# Mutations at the interface of a minibinder with aspartyl-tRNA amidotransferase

A phenylalanine on one helix marked the binding site on the target, an aspartyl-tRNA amidotransferase from Chloroflexota. Alanine, glycine and leucine lay around it, bordered by charged and polar side chains.

Target sequence: MALKDKIQENLWAATKRQEKTYVAILRLLLADIKNIEIAEHKPVDDTKVAEIINKQIRRHRESIEAFKQGNRSDLVSQEEAELKILMEFLPKQMSHDEIVAAAHQAIEIVGAKSPNDKGKVMSQLMPQLKGKADGREASDIVSQLLATI

Starting minibinder, 77 residues: MIEERIKEKLIEEFGLPKDPEIYVEKFQPIPKFEMYKLKAIYELDDGGDTDEEVAYYYALVNNKTGKIAFSRGYYYR

Modelled complex:
Amino acid sequence: MALKDKIQENLWAATKRQEKTYVAILRLLLADIKNIEIAEHKPVDDTKVAEIINKQIRRHRESIEAFKQGNRSDLVSQEEAELKILMEFLPKQMSHDEIVAAAHQAIEIVGAKSPNDKGKVMSQLMPQLKGKADGREASDIVSQLLATI
Amino acid sequence: MIEERIKEKLIEEFGLPKDPEIYVEKFQPIPKFEMYKLKAIYELDDGGDTDEEVAYYYALVNNKTGKIAFSRGYYYR
Repeated sequence: MALKDKIQENLWAATKRQEKTYVAILRLLLADIKNIEIAEHKPVDDTKVAEIINKQIRRHRESIEAFKQGNRSDLVSQEEAELKILMEFLPKQMSHDEIVAAAHQAIEIVGAKSPNDKGKVMSQLMPQLKGKADGREASDIVSQLLATI
Repeated sequence: MIEERIKEKLIEEFGLPKDPEIYVEKFQPIPKFEMYKLKAIYELDDGGDTDEEVAYYYALVNNKTGKIAFSRGYYYR
């Protein structure tokens, strides 16, 4: 079953059970998917849907950080509830250790010697991570590894 | 000017439909951030009857960097 179809089926059950937060988040997610399909003139696949979910997860994490700095635990709780729902639909992600291993391999393949080589490393690494890992996390890991060479 | 930036960023970040009505109201600030409550009114066209959607957001403007972060508020209808 395609990930988009799973999201749609869950929107339909949540609507029947009047689960307002689920309905709100899944409608937003489907709207983002539809906007991408319109812009690219083609259906999205599971890889693209996962990228959309990861973008929304990143947005929620940024809001949580800001609300924590502002001591707004009520808003933090709301954001965390929405984040939890998004994570239910995210395909299995690479672990931190798996990302580190892939980053090491990319560094060796391109022969990286310094932080100036980060662009080459990321170009080698990112195709392997599409839909399976957060690009920001991978970028931070690469920077950290290059700083220790 | 900050209100215009907030409206532009909101439309971009959430892919709002054409010609949304966006109202910006300054809200109680929090440490390090100016905070705004936003009301966006737009039409969803998903076939058949067009439904008007009202969505609420918070905009957090970092006092030091000027960066704008958004939180989606609750859906009121």

The binder laid its β-sheet over this phenylalanine, target F67, while its first helix reached target R59. All structures and binding changes were a computer model's predictions for each variant, not measurements. Each design was made from and compared with the working design, the best one up to that point. Mutations always refer to the binder.

## The rim and the sheet face

The first design combined E13D and P31R. In the first helix, binder E13 had formed a salt bridge and a backbone hydrogen bond with target R59, while P31, in a loop, had rested on target G70. The pair came out behind in the prediction. The binder could no longer be placed reliably, so no new contacts could be read. Losing the rigid proline may have loosened its loop, although the two effects were not separated.

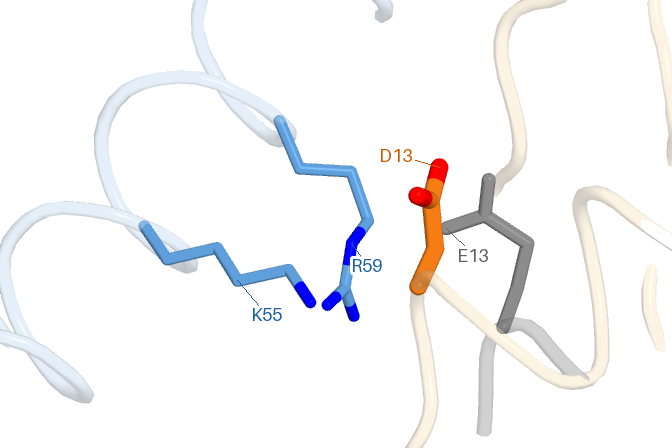
E13D near target K55 and R59, with the old side chain in gray, the new one in orange and target residues in blue. Only one of the repeated predictions is pictured each time, with dashes for its possible hydrogen bonds; the description keeps to bonds found in a majority of the models.

F33I and F70H replaced two phenylalanines of the sheet. Binder F33 had lain against target A66, and F70 had made a backbone hydrogen bond with target S63. This design also came out behind, with no dependable binding arrangement. Either phenyl ring may have supported the sheet or its fit to the target.

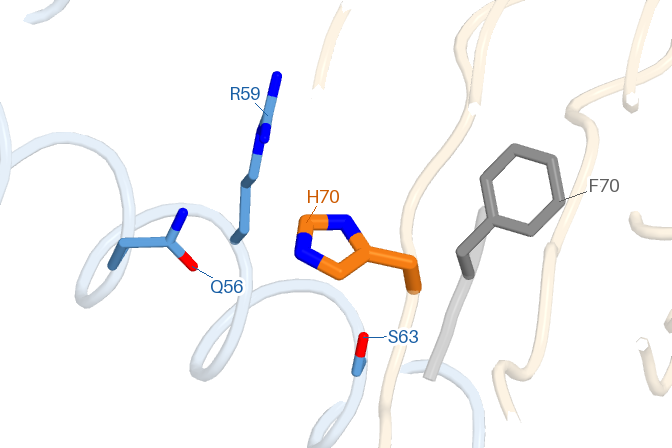
F70H beside target Q56, R59 and S63.

Next came I30L and E53Q. Binder I30 had touched target G70 and R72, and E53 had paired with target R27. The prediction put this design about level with the working design, and it was not kept. L30 reached target A66, F67 and G70, whereas Q53 had no lasting partner. Binder R72 gained a salt bridge to target D32, but backbone hydrogen bonds to target N35, S63 and Q78 disappeared, so gains and losses may have cancelled.

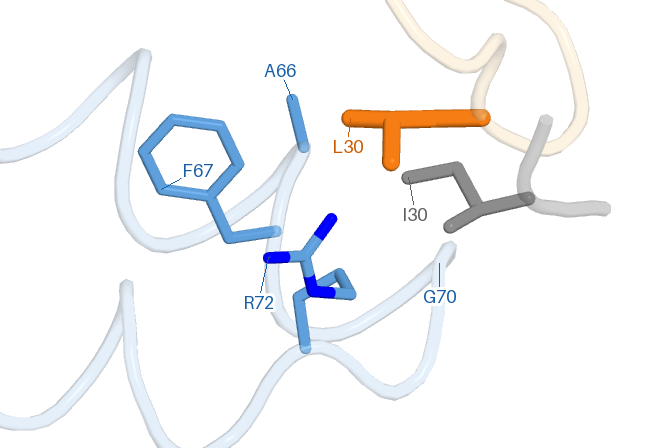
I30L among target A66, F67, G70 and R72.

E13Q removed the charge facing target R59, and the accompanying F27H changed a strand residue that had only grazed target R72. The predicted result was essentially unchanged. Q13 lay against R59 without a salt bridge, H27 remained marginal, and binder L44 met target R27. The charge at position 13 therefore appeared dispensable.

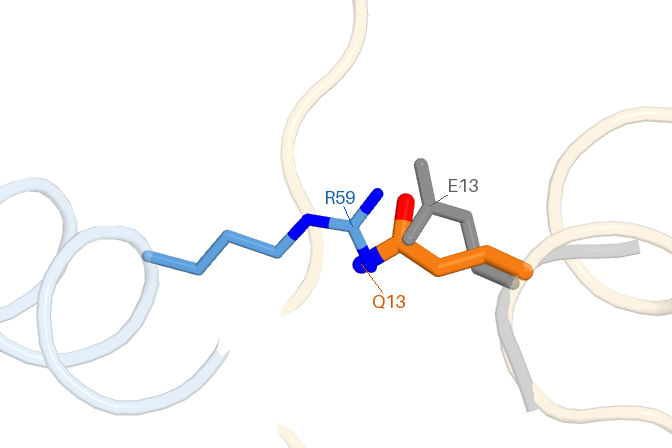
E13Q at target R59, with the old binder superimposed on the new pose.

Y58R and Y74S were introduced together. On the third strand, binder Y58 had leaned on target L75, while loop residue Y74 had just brushed target T21 and Q78. The design came out neither ahead nor behind. R58 made only glancing contacts and S74 no persistent ones. A new salt bridge from binder K67 to target E62 may have offset the looser packing and the lost bridge from binder E53 to target R27.

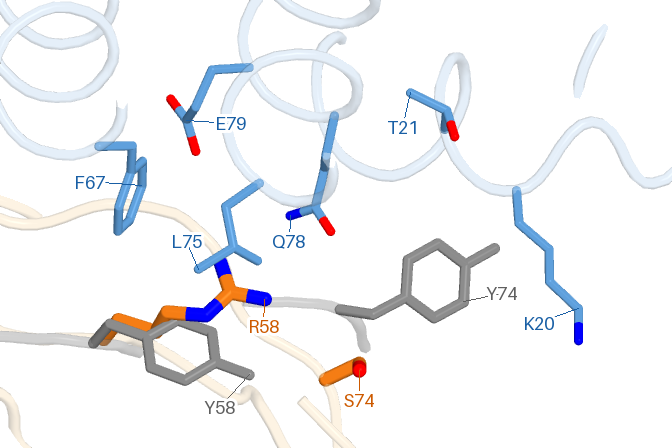
Y58R and Y74S with target K20, T21, F67, L75, Q78 and E79.

Another design paired F14Q, at a helix residue that had pressed against target R59, with P31Y, at the proline touching target G70. In the prediction it came out behind. Its position on the target was uncertain, leaving no contacts to explain the result. Loss of either the nonpolar ring or the proline's backbone restraint was a plausible cause.

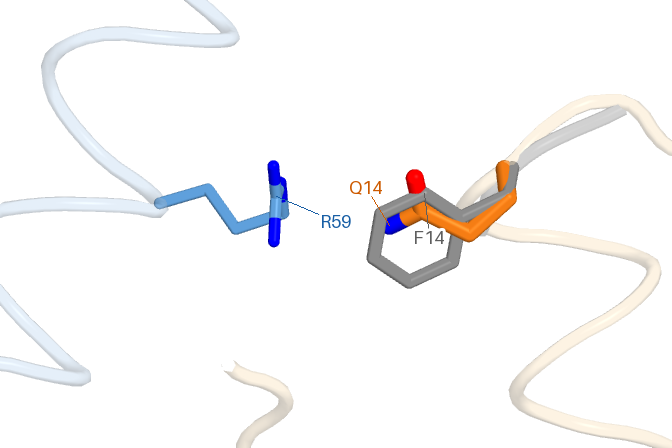
F14Q next to target R59.

## The fourth strand and nearby loops

P31L was combined with R72Y. Binder P31 had contacted target G70, and binder R72, on the fourth strand, had shared a backbone hydrogen bond with target Q78. The combination fell behind the working design and gave no trustworthy model of the complex. Tyrosine can make the same backbone bond, which suggested that the cost lay in the changed side-chain shape and charge or, again, in the missing proline.

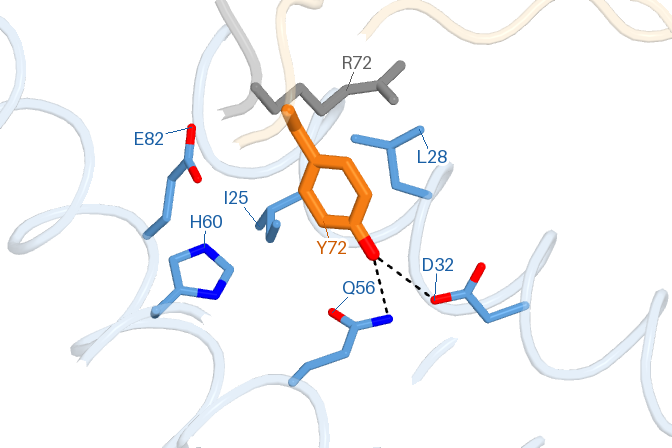
R72Y with target I25, L28, D32, Q56, H60 and E82.

I30L returned alongside G73F. Binder I30 had sat against target G70 and R72, while G73 had scarcely reached target Q78. The design came out about even in the prediction. The binder shifted, with L30 again on target A66, F67 and G70 and the new F73 without a stable contact. A salt bridge to target D32 appeared as polar bonds to target R27, N35 and S63 were lost, apparently an exchange of similar value.

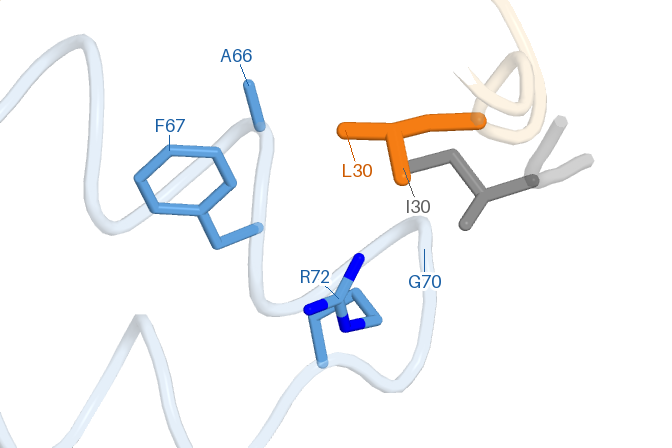
I30L shown against target A66, F67, G70 and R72.

S71I was tested alone. Binder S71 had nestled against target F67 while hydrogen bonding to target E79. The mutant came out behind in the prediction and could not be positioned with confidence. Isoleucine lacks a hydroxyl and adds branched bulk, so it probably removed the bond to E79 and crowded the site. Even beside an aromatic ring, a small polar residue was the better predicted fit.

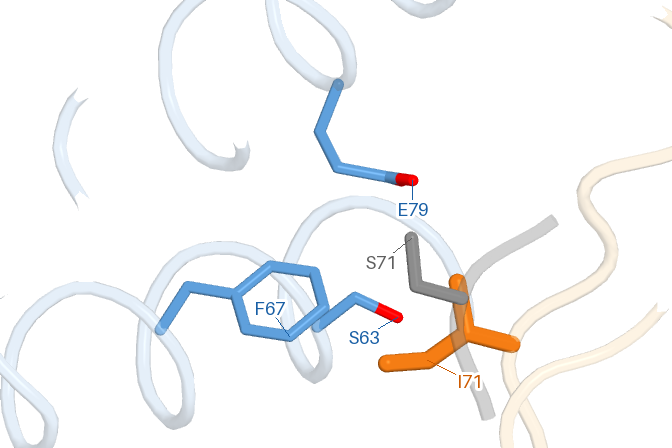
S71I near target S63, F67 and E79.

## The first helix and the patch around target F67

E13Y put an aromatic ring in place of the glutamate that had bonded to target R59. The prediction was little changed, and the starting sequence remained the working design. Y13 rested on R59 without the former salt bridge or backbone bond. As with glutamine, simple contact with the arginine seemed sufficient.

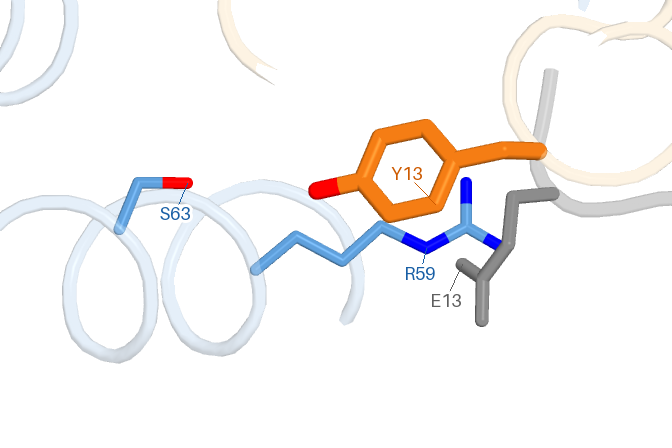
E13Y beside target R59 and S63.

M35E and A69N altered the second and fourth strands. Binder M35 had lain on target F67, while A69 had lacked a consistent partner. Together they came out ahead in the prediction and became the working design. E35 formed a salt bridge with target R72, and N69 met target A66. Binder Y58 now reached target F67 and S71 pressed on target L75 and E79, although the E13 salt bridge and the P31 contact were lost. The new charge pair and closer sheet packing probably helped, but neither mutation could be credited alone.

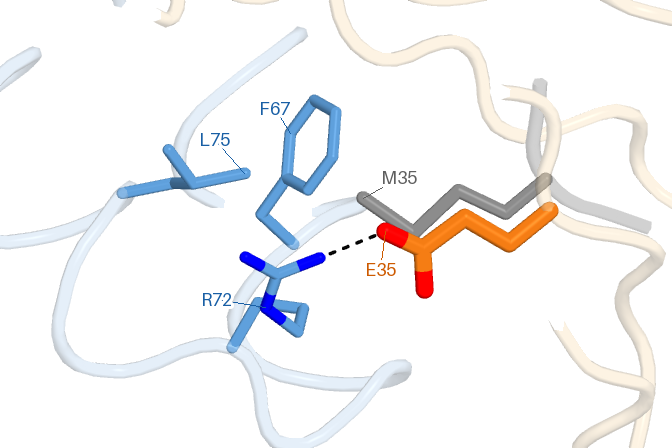
M35E with target F67, R72 and L75.

On this background, E13D was combined with Y75D. Binder E13 now simply rested on target R59, and loop residue Y75 no longer held a regular contact. The design came out ahead, and both mutations were carried forward. D13 still touched R59 and D75 remained free of the target, so the contacts did not explain the predicted gain. The result did suggest that P31R had been the liability in the first design, though the backgrounds differed.

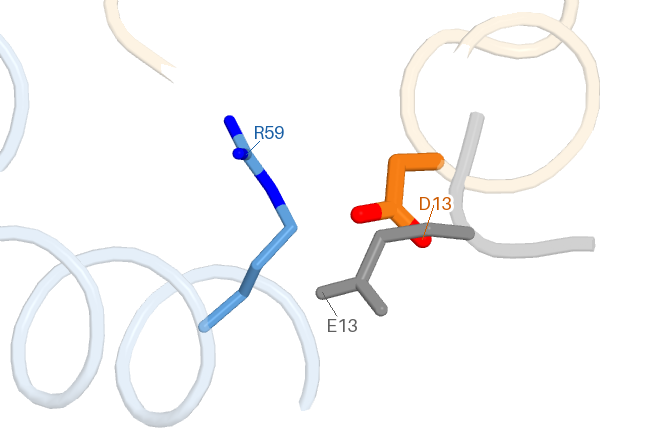
E13D alongside target R59.

G15A added a methyl group to the loop after the first helix, where the glycine now only skimmed target A31 and N35. This single mutation came out ahead in the prediction and joined the working design. A15 settled against target A31 and D32. The methyl probably filled a small gap on the target helix and may also have stiffened the loop.

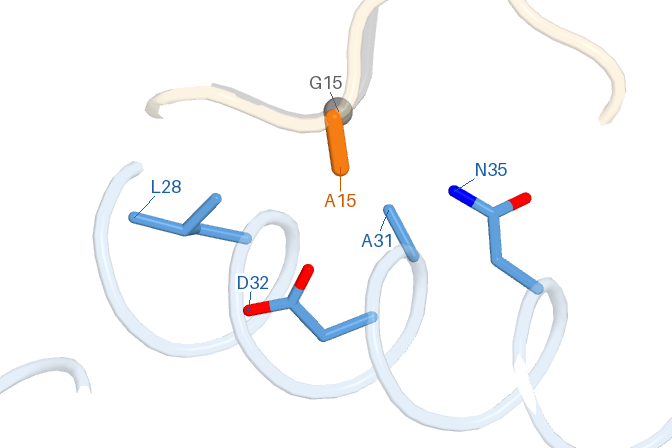
G15A facing target L28, A31, D32 and N35.

## The second and third strands

P31N and F33M followed. In the working design, binder P31 had no sustained contact, whereas F33 covered target A66, Q69 and G70. The pair came out far behind in the prediction. N31 hydrogen bonded to the backbone of target G70, but M33 hardly reached that residue. Binder Y58 also left target F67, and binder K67 lost its salt bridge to target E62. A flat ring probably suited this shallow surface better than a flexible chain, although loss of the proline may have contributed.

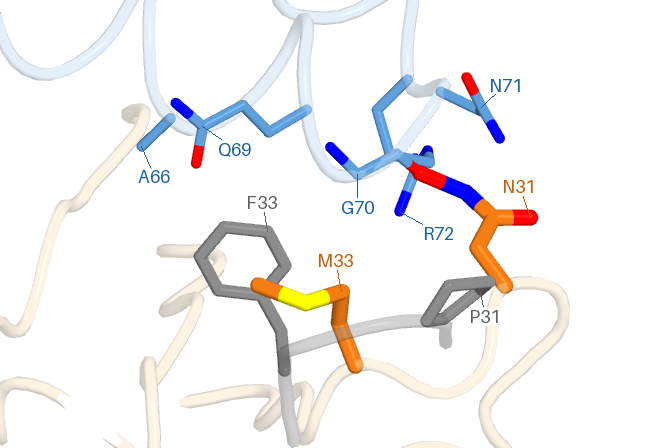
F33M and P31N near target A66, Q69, G70, N71 and R72.

L60M changed a third-strand leucine that had spanned target A66 and F67. The prediction placed it behind the working design. M60 retained only F67. Binder N69 gained a hydrogen bond to target S63, but binder Y58, F70 and S71 lost interactions with target F67, S63 and E79, respectively. The branched leucine apparently helped seat the surrounding sheet.

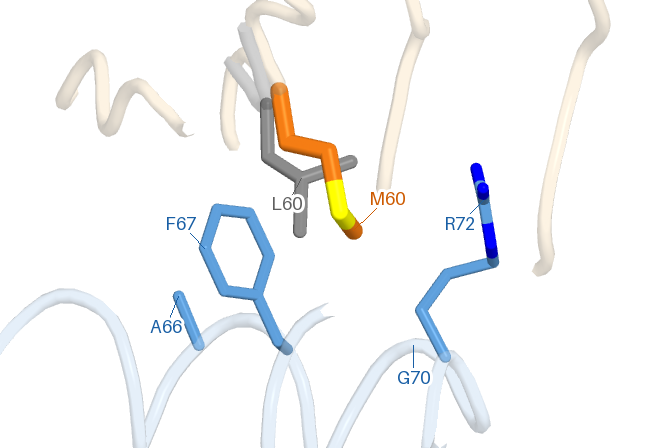
L60M with target A66, F67, G70 and R72.

L38V shortened a second-strand residue that had made no regular contact with the target. It came out about level and was not retained. V38 found no partner either, consistent with a conservative change away from the interface.

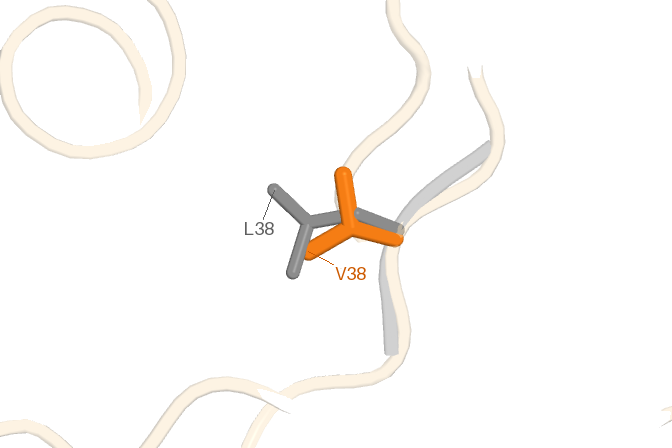
L38V, with no target residue close enough to be drawn.

## The interface as a whole

The best design carried E13D, G15A, M35E, A69N and Y75D. It came out far ahead of the starting design in the prediction, with a confidently modelled interface.

Final sequence: MIEERIKEKLIEDFALPKDPEIYVEKFQPIPKFEEYKLKAIYELDDGGDTDEEVAYYYALVNNKTGKINFSRGYDYR

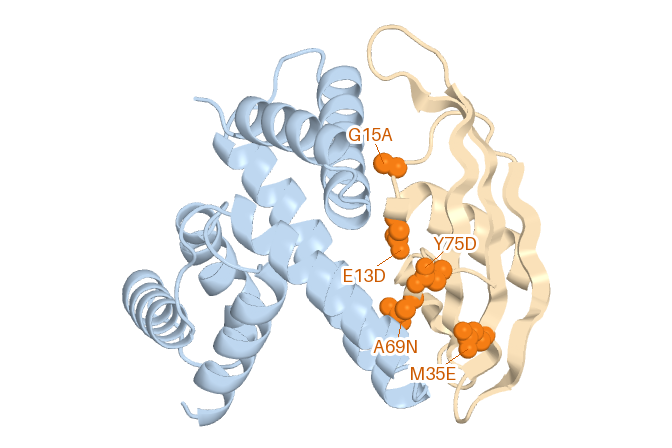
The whole final complex, with the target in pale blue, the binder in pale orange and side chains that differ from the start as orange spheres.

The predictions favored a sheet that covered target A66, F67, G70 and L75, with a branched leucine at binder position 60 and probably an aromatic ring at 33, supported by the more tolerant positions 30 and 58. Beside this patch they preferred a small hydrogen-bonding residue at binder 71, facing target Q78 and E79. An acid at binder 35, opposite target R72, was favored jointly with asparagine at 69, and alanine was preferred to glycine at 15, against target A31 and D32. Binder position 13 accepted varied side chains that stayed against target R59, while binder F14, R72 and Y74 extended the modelled interface toward target L28, A24 and K20.

The predictions argued against isoleucine at binder 71 and methionine at 60. Every design that replaced binder F14, P31, F33, F70 or R72 also came out behind. Those mutations were always made in pairs, so keeping each of these residues was the cautious choice rather than a demonstrated requirement.